Q: The site on Protein C10, from Ixodoidea, sets greasy methionine and phenylalanine side chains beside a cluster of arginines. How does an antibody Fv cover the one while accommodating the charge of the other?

Target: MSASICFKENFNSEKAKGALEDILAAFEHPENYARVQNAKDVAGNDMLKHMQVVFPLLTQIKMEVIENYGFTPDGEGVLQFAQLIRQLEREHPDVARLNAELRAQFIPPMVPPSLPDH

Starting Fv: VH: QVQLVESGGGVVRPGRSLRLSCAASGFTFSGYDMNWVRQAPGKGLEWVAYIDYVLNNKYYRDSVKGRFTISRDDSKNTLYLQMNSLRTEDTAVYYCAREDLIYDEDSGLVPALLVWGLGTTVTVSS VL: DIVMTQSPLSLSVTPGEPASISCRSSQSSPPFNPDSSLDWYLQKPGHSPQLLIYLISKRFSGVPDRFSGSGSGTEYTLKISRVEAEDVGVYYCMQRFLVFVTFGQGTKLEIK

Structure prediction before any mutation:
Amino acid sequence: MSASICFKENFNSEKAKGALEDILAAFEHPENYARVQNAKDVAGNDMLKHMQVVFPLLTQIKMEVIENYGFTPDGEGVLQFAQLIRQLEREHPDVARLNAELRAQFIPPMVPPSLPDH
Amino acid sequence: QVQLVESGGGVVRPGRSLRLSCAASGFTFSGYDMNWVRQAPGKGLEWVAYIDYVLNNKYYRDSVKGRFTISRDDSKNTLYLQMNSLRTEDTAVYYCAREDLIYDEDSGLVPALLVWGLGTTVTVSS
Amino acid sequence: DIVMTQSPLSLSVTPGEPASISCRSSQSSPPFNPDSSLDWYLQKPGHSPQLLIYLISKRFSGVPDRFSGSGSGTEYTLKISRVEAEDVGVYYCMQRFLVFVTFGQGTKLEIK
């Protein structure tokens, strides 16, 4: 049994919910809050700026949180985490909702449809 | 069988509005993210808009932001595209497309656009 | 916006000969993005697009092994080792970043 398969068997929907909640809370935590808000303010609704300043910061915070759930705090750990979350969200609506909230943090704000036409 | 059927296309003058519909059948519509993709005459595919099934978060290509609105009604198994302030460059066949998940033995579940409708034609001309 | 640029835009190939299509992205994905992908689609005449390659190099179920994908960073390539008559159509690269999807302009493949 590979370490990846064994790891997947030990990560259930309750741990997934806790990890997602902890990641979202970490973005609001005092040690991160100013940096997160400044990155988002700098990026505005520009996708390229989000890719450059928001995404790396939020990913770093995510790495630190998922380490508490047994994932390596690196790129492979982040990808394995996302893989398990996607697998779990199919049968667990609360996991799906939390993951959609997490994805929204990485994406530029949607500008409501509004005028002027020019 | 799984099917997507677009409707609501037509010929309109610039500045007018149209509402496209995409009727889904043969699957649980409320469990899928959905997209609109268009193809201008003699041109390539161009993604237009996306809506997720969980929170109905909506995303658009820049050229349609503020003019188009994607929406869904899960009780009617229908996806919509409200198109306002139409321009001649919006002339295209409009497809709806369902995001599916492919199982990959190395990466797990991977999204892809596997189910498409046949399209509905929108012509914007003076 | 991210722009995907394909080359060539049109290709005329003798049956049995190889074909190569390149795709360049204006922006590489951020590292460690689980929702990023680079895929290849084929739209045969009169049909909806169909998936050929996902995650740069993975063949979708039922796709012949004469199709292969490669690349990294901002440069990607689809290769057909021996073109067959059924391969005619328009080939699109597609980059997904989170929920955003961007298609290339398409490469029309025809048989000489």
């Amino acid at each position: 049994m590979s370490a990846s398969i064994c790891f997947k068997e030990n990560f259930n929907s309750e741990k997934a919910k806790g990890a997602l909640e902890d990641i979202l809370a970490a973005f609001e935590h005092p040690e991160n809050y100013a940096r997160v808000q400044n990155a988002k303010d700098v990026a505005g609704n520009d996708m390229l700026k989000h890719m450059q300043v928001v995404f790396p910061l939020l990913t770093q915070i995510k790495m630190e949180v998922i380490e508490n759930y047994g994932f390596t705090p690196d790129g492979e750990g982040v990808l394995q985490f996302a893989q398990l979350i996607r697998q779990l969200e199919r049968e667990h609506p609360d996991v799906a909702r939390l993951n959609a909230e997490l994805r929204a943090q990485f994406i530029p704000p949607m500008v409501p449809p509004s005028l002027p036409d020019h | 069988q799984v099917q997507l059927v677009e409707s609501g296309g037509g010929v309109v003058r610039p500045g007018r509005s149209l509402r496209l519909s995409c009727a889904a059948s043969g699957f649980t519509f409320s469990g899928y993210d959905m997209n609109w993709v268009r193809q201008a005459p003699g041109k390539g595919l161009e993604w237009v808009a996306y809506i997720d099934y969980v929170l109905n978060n909506k995303y658009y290509r820049d050229s349609v932001k503020g003019r188009f609105t994607i929406s869904r009604d899960d009780s009617k198994n229908t996806l919509y595209l409200q198109m306002n302030s139409l321009r001649t460059e919006d002339t295209a066949v409009y497809y709806c497309a369902r995001e599916d998940l492919i199982y990959d033995e190395d990466s797990g579940l991977v999204p892809a656009l596997l189910v498409w409708g046949l399209g509905t034609t929108v012509t914007v001309s003076s | 916006d991210i722009v995907m640029t394909q080359s060539p835009l049109s290709l005329s190939v003798t049956p049995g000969e190889p074909a190569s299509i390149s795709c360049r992205s204006s922006q590489s994905s951020p590292p460690f993005n689980p929702d990023s992908s680079l895929d290849w689609y084929l739209q045969k005449p009169g049909h909806s697009p169909q998936l050929l390659i996902y995650l740069i190099s993975k063949r979708f179920s039922g796709v012949p092994d004469r199709f292969s994908g490669s690349g990294s960073g901002t440069e990607y390539t689809l290769k057909i080792s021996r073109v067959e008559a059924e391969d005619v159509g328009v080939y699109y690269c597609m980059q997904r970043f989170l929920v955003f999807v961007t298609f290339g302009q398409g490469t029309k493949l025809e048989i000489k």

A: At the start, VL loops cover most of the nonpolar surface, while VH loops lie along the arginine-bearing helices. All structures and outcomes here are computed, so each binding verdict is a prediction, not a measurement. Numbering is sequential along each chain, and residues not marked VH or VL are the target's.

Q: In CDR-L1, VL P30 rests against target M51 and F55. Does VL P30N make a weaker or stronger partner?

A: Weaker, the prediction says. The candidate cannot be placed reliably, but a polar amide probably suits this greasy patch less than proline's rigid ring.

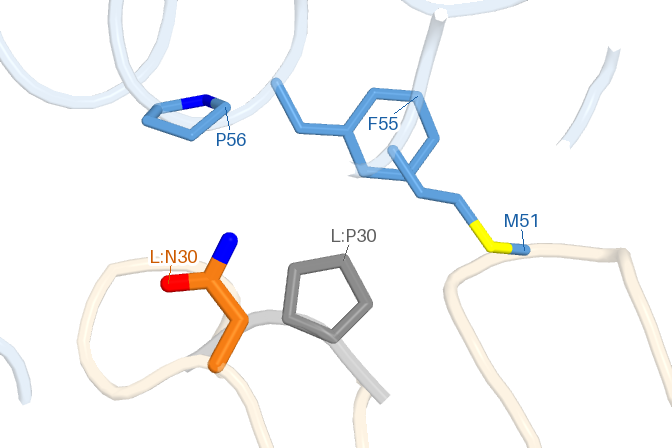
VL P30N near target M51, F55 and P56, with the old side chain gray, the new one orange and target residues blue. Each close-up shows one of several predicted models, with close polar atoms joined by dashes; the description keeps to bonds found in a majority of the models.

Q: VH V54 contacts A96, R97 and A100, VH L101 grazes R86 and R90, and VL F32 meets M63 and G75. Verdict on VH V54I, VH L101E and VL F32S?

A: Detrimental to predicted binding, with no dependable structure. Losing the aromatic ring may matter, but the changes cannot be separated.

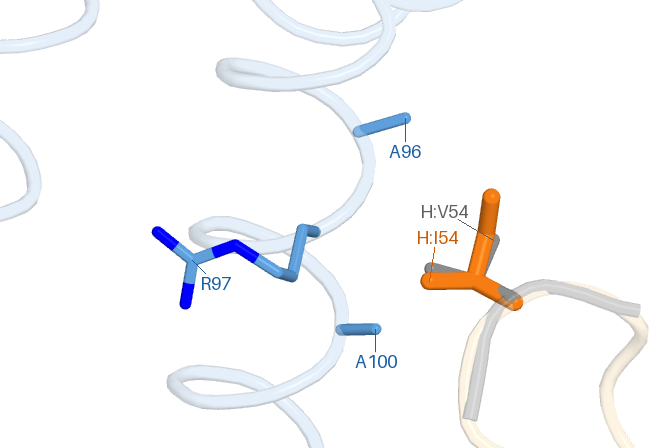
VH V54I beside target A96, R97 and A100.

Q: VL S29 brushes M51, VL P30 covers M51 and F55, and VL N33 touches F55. Would a candidate with VL S29V, P30N and N33L outcompete the current lead?

A: No, it is predicted to lose badly. Its placement is uncertain, though replacing the proline, already costly alone, probably contributes.

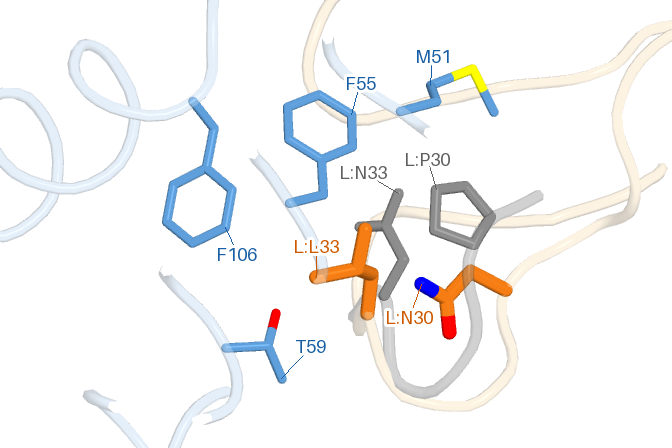
VL N33L and P30N with target M51, F55, T59 and F106.

Q: In CDR-H3, the backbone of VH S107 hydrogen-bonds to Q83. Does VH S107D leave binding unchanged?

A: No, predicted binding goes up, and this becomes the current lead. The backbone bond persists, and VH L55 gains contact with R97. Negative charge may suit this arginine-rich face, although the aspartate shows no salt bridge.

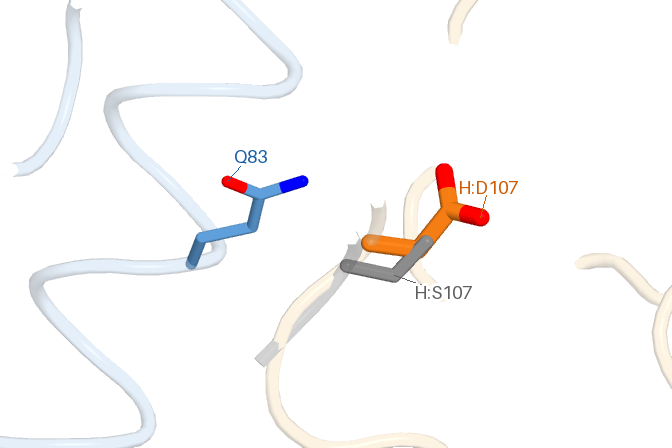
VH S107D next to target Q83.

Q: VH D106 skims Q83, VL P30 lies on M51 and F55, and VL F32 on G75. Does combining VH D106E, VL P30E and VL F32Y favor or disfavor binding?

A: It strongly disfavors modelled binding. No trustworthy arrangement emerges; a carboxylate pressed against the nonpolar patch is one plausible cause.

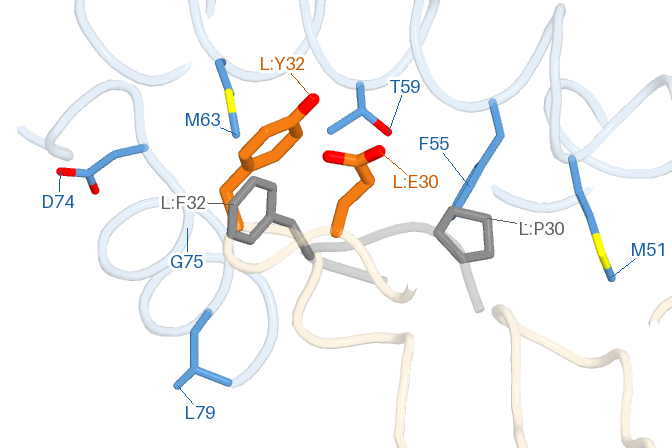
VL F32Y and P30E among target residues including M51, F55, M63 and G75.

Q: VL P34 nestles against L79 and A82, its backbone bonding to R86. Is the VL P34F candidate a weaker or stronger partner?

A: Much weaker, by prediction. Its contacts are uncertain, but phenylalanine may be too bulky against this helix, and the loop loses proline's constraint.

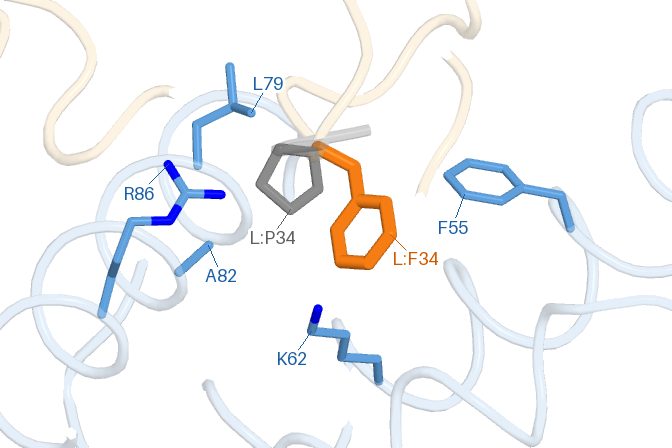
VL P34F laid onto the earlier design's pose, with target F55, K62, L79, A82 and R86.

Q: VH Y59 touches I107, VH L101 grazes R86, and VL Q27 contacts L48 and M51 while hydrogen-bonding to Q52. Verdict on VH Y59K, VH L101E and VL Q27N?

A: Predicted to be severely detrimental, with no reliable placement. Lysine may cover I107 poorly and the shorter amide may miss Q52, but neither is tested alone.

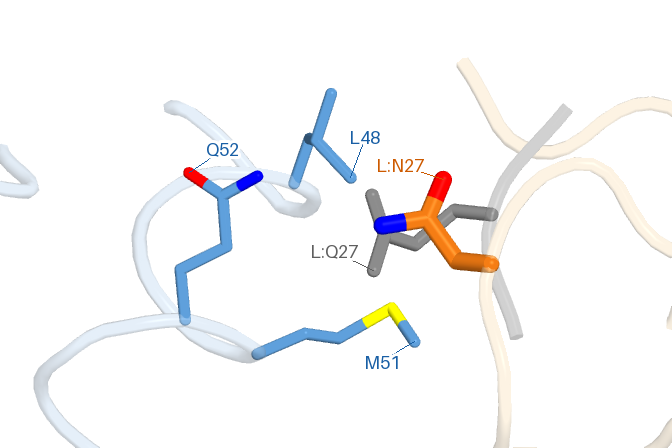
VL Q27N alongside target L48, M51 and Q52.

Q: VL F32 sits against G75, and VL N33 against F55. Would VL F32L with VL N33M outcompete the current lead?

A: No, it is expected to lose. The leucine reaches T59, M63 and G75, and the methionine F55 and F106, but VH L109 loses its backbone bond to R86. Extra nonpolar contact may come at the price of fit elsewhere.

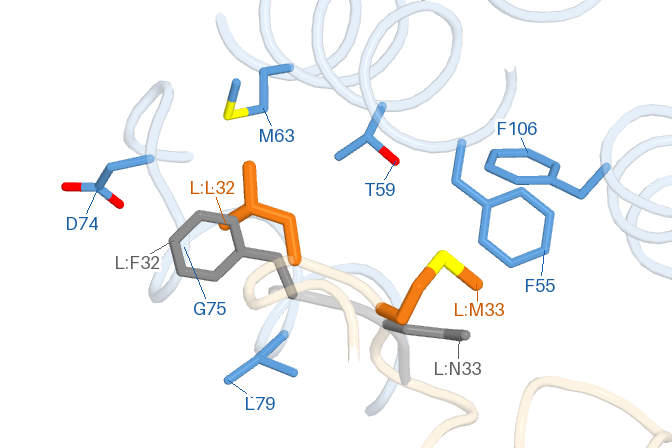
VL F32L and N33M amid target residues including F55, T59, M63, G75 and F106.

Q: VL P30 still covers M51 and F55. On the current lead, does VL P30N leave binding unchanged?

A: No, computed binding goes down. The asparagine only brushes F55, and VL R96 comes close to the similarly charged target R86. Lost packing and repulsion could both contribute.

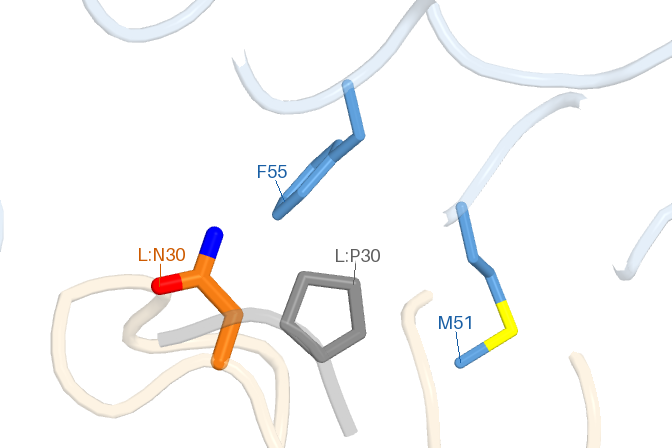
VL P30N with target M51 and F55.

Q: VH D107 bonds through its backbone to Q83; VL P34 does so to R86 and touches L79 and A82. Does VH D107Q with VL P34E favor or disfavor binding?

A: It heavily disfavors predicted binding. Without a credible structure, the likely costs are removing a helpful aspartate and forcing charge into proline's nonpolar seat.

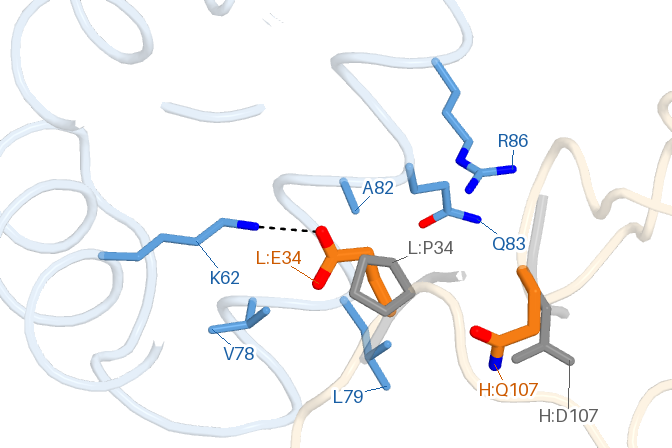
VL P34E and VH D107Q with target residues including L79, A82, Q83 and R86.

Q: VH Y103 has no consistent target contact, while VL N33 leans on F55. Do VH Y103D and VL N33D make a weaker or stronger partner?

A: Stronger, by prediction, and both are carried forward. VL D33 still meets F55 and VH D103 has no steady partner, so contacts don't explain the gain. Longer-range attraction to the arginines is possible.

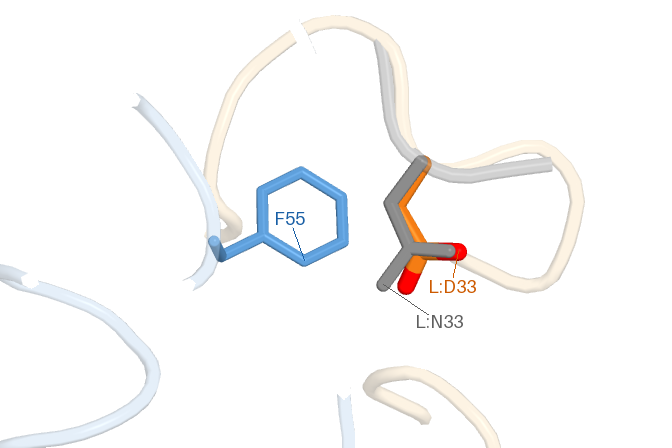
VL N33D beside target F55.

Q: VH L101 now lies against R86. Verdict on VH L101E alone?

A: Neutral in the prediction, so the current lead stays. The glutamate forms a salt bridge with R90, but VH D107 loses its backbone bond to Q83, perhaps cancelling the benefit.

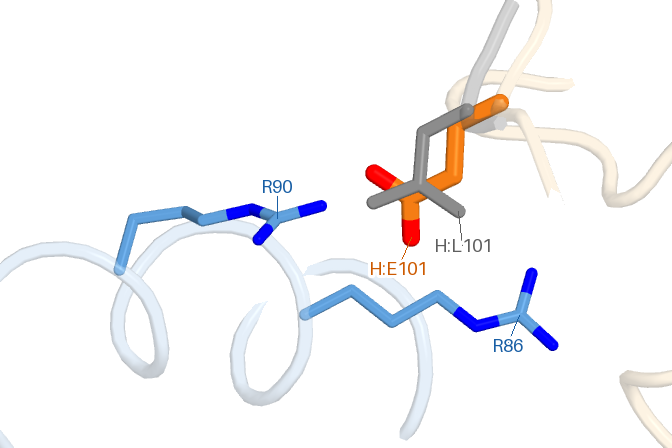
VH L101E near target R86 and R90.

Q: VH E99 and VL S29 lack steady target contacts, and VH L101 touches R86. Would VH E99D, VH L101E and VL S29V together outcompete the current lead?

A: Yes, the prediction suggests so, and all three are kept. VH E101 only skims R86 and R90, VL V29 brushes M51, and VH D99 makes no lasting contact. Since the glutamate alone is neutral, at least one companion probably matters, perhaps by adjusting loop shape.

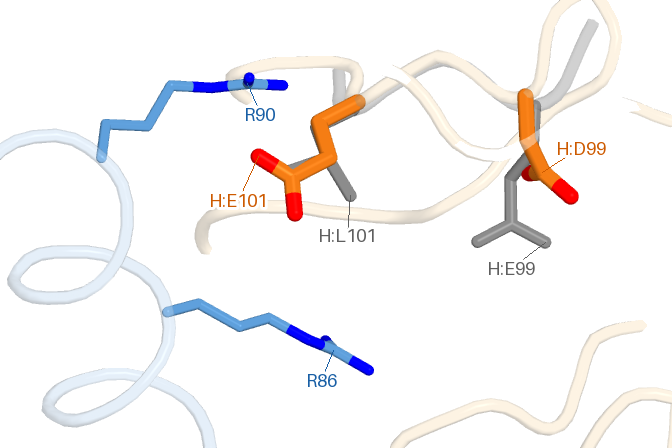
VH L101E and E99D with target R86 and R90.

Q: VH Y59 contacts I107, VL Q27 contacts L48, and VL F32 covers M63 and G75. Do VH Y59L, VL Q27Y and VL F32S leave binding unchanged?

A: No, modelled binding falls. The leucine meets M47, while the tyrosine hardly reaches M51 and the serine hardly reaches G75. VH N57 gains contacts with A100, A104 and I107, but VL P30 leaves M51, and hydrogen bonds from VH Y50 to R103 and VH L109 to Q83 disappear. The whole interface seems to shift.

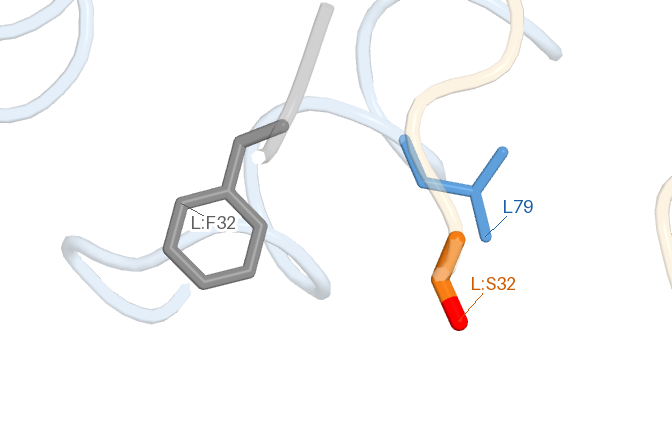
VL F32S near target L79, with the old binder laid onto the new pose.

Q: VH Y32 has no stable contact, VH L55 lies along R97, A100 and E101, and VH D106 grazes M1. Do VH Y32A, L55Y and D106F favor or disfavor binding?

A: They sharply disfavor predicted binding. VH Y55 touches R97 and A100 and bonds to R97's backbone, but leaves E101. VH F106 skims Q83, and VH A32 remains unengaged. These small differences don't explain so large a loss.

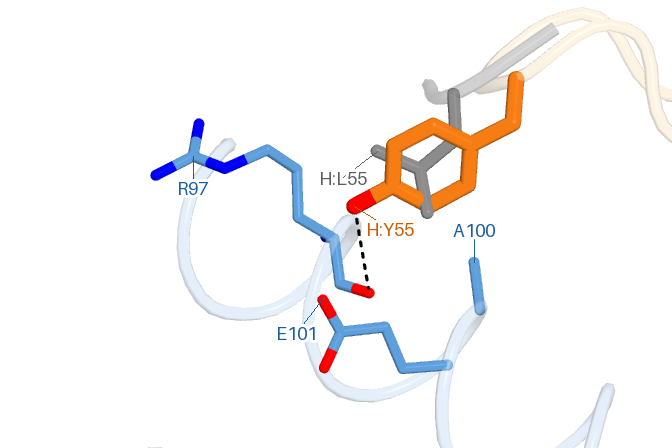
VH L55Y beside target R97, A100 and E101.

Q: VH Y50 hydrogen-bonds to R103, while VL S28 and VL P31 lightly touch M51 and F55, respectively. Do VH Y50R, VL S28G and VL P31V make a weaker or stronger partner?

A: Far weaker, as modelled. VH R50 and VL V31 hold no steady contact, VL G28 still grazes M51, and VH L109 loses its bond to Q83. Arginine may be repelled by R103, and the VL changes may loosen their loop.

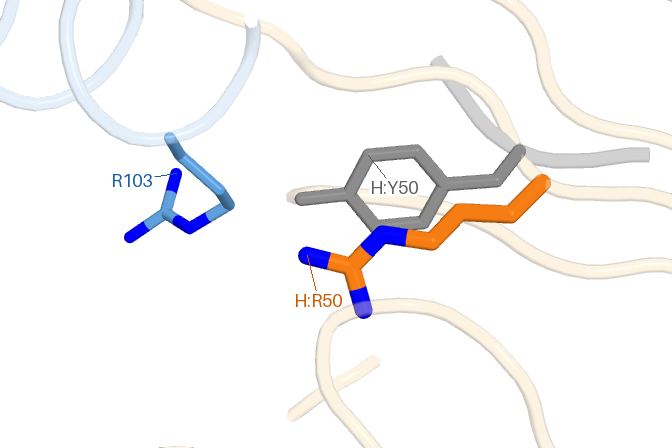
VH Y50R with target R103.

Q: VL P30 rests on M51 and F55, and VL D33 on F55. Verdict on VL P30N with VL D33N?

A: Highly detrimental to predicted binding. VL N33 keeps F55 and VL P34 gains V78, but VL N30 disengages. VL Q27 leaves L48, and the bonds from VH Y50 to R103 and VH L109 to Q83 vanish. Removing the charge may compound the loss of proline.

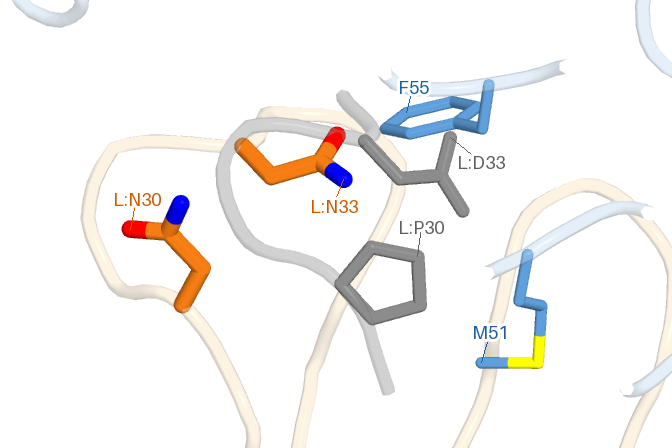
VL D33N and P30N near target M51 and F55.

Q: Which design comes out best overall?

A: The one carrying VH E99D, L101E, Y103D and S107D with VL S29V and N33D. It is predicted to bind far better than the start, and its interface is modelled with confidence.

Final Fv: VH: QVQLVESGGGVVRPGRSLRLSCAASGFTFSGYDMNWVRQAPGKGLEWVAYIDYVLNNKYYRDSVKGRFTISRDDSKNTLYLQMNSLRTEDTAVYYCARDDEIDDEDDGLVPALLVWGLGTTVTVSS VL: DIVMTQSPLSLSVTPGEPASISCRSSQSVPPFDPDSSLDWYLQKPGHSPQLLIYLISKRFSGVPDRFSGSGSGTEYTLKISRVEAEDVGVYYCMQRFLVFVTFGQGTKLEIK

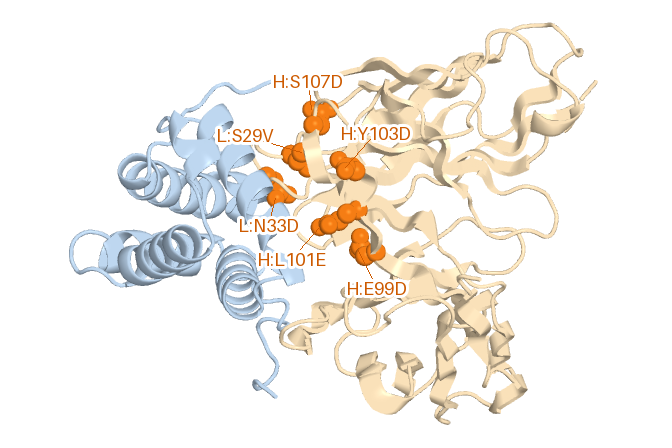
The whole final complex, target pale blue and binder pale orange, with side chains that differ from the start as orange spheres.

Q: What does this target want from a binder?

A: The predictions favor compact, rigid, nonpolar residues in CDR-L1: VL P30 on M51 and F55, and VL P34 on L79 and A82. Larger hydrophobic side chains complete the cover, with VL F32 on M63, VL F97, L98 and F100 across M47, F55 and I107, VH Y59 on I107, and VH V54 and L55 around A100. Those positions are untested or changed only in combinations.

Around the arginines, the predictions favor acids and hydrogen bonding: VH D33 and VH Y50 at R103, VL D35 at R86 and R103, and the CDR-H3 backbone at Q83 and R86. Aspartate at VH 107 is the only change that helps alone. They disfavor polar replacements for VL P30, bulk at VL P34 and, less certainly, positive charge facing R103. An added contact seems to offer little when an existing backbone hydrogen bond is lost with it.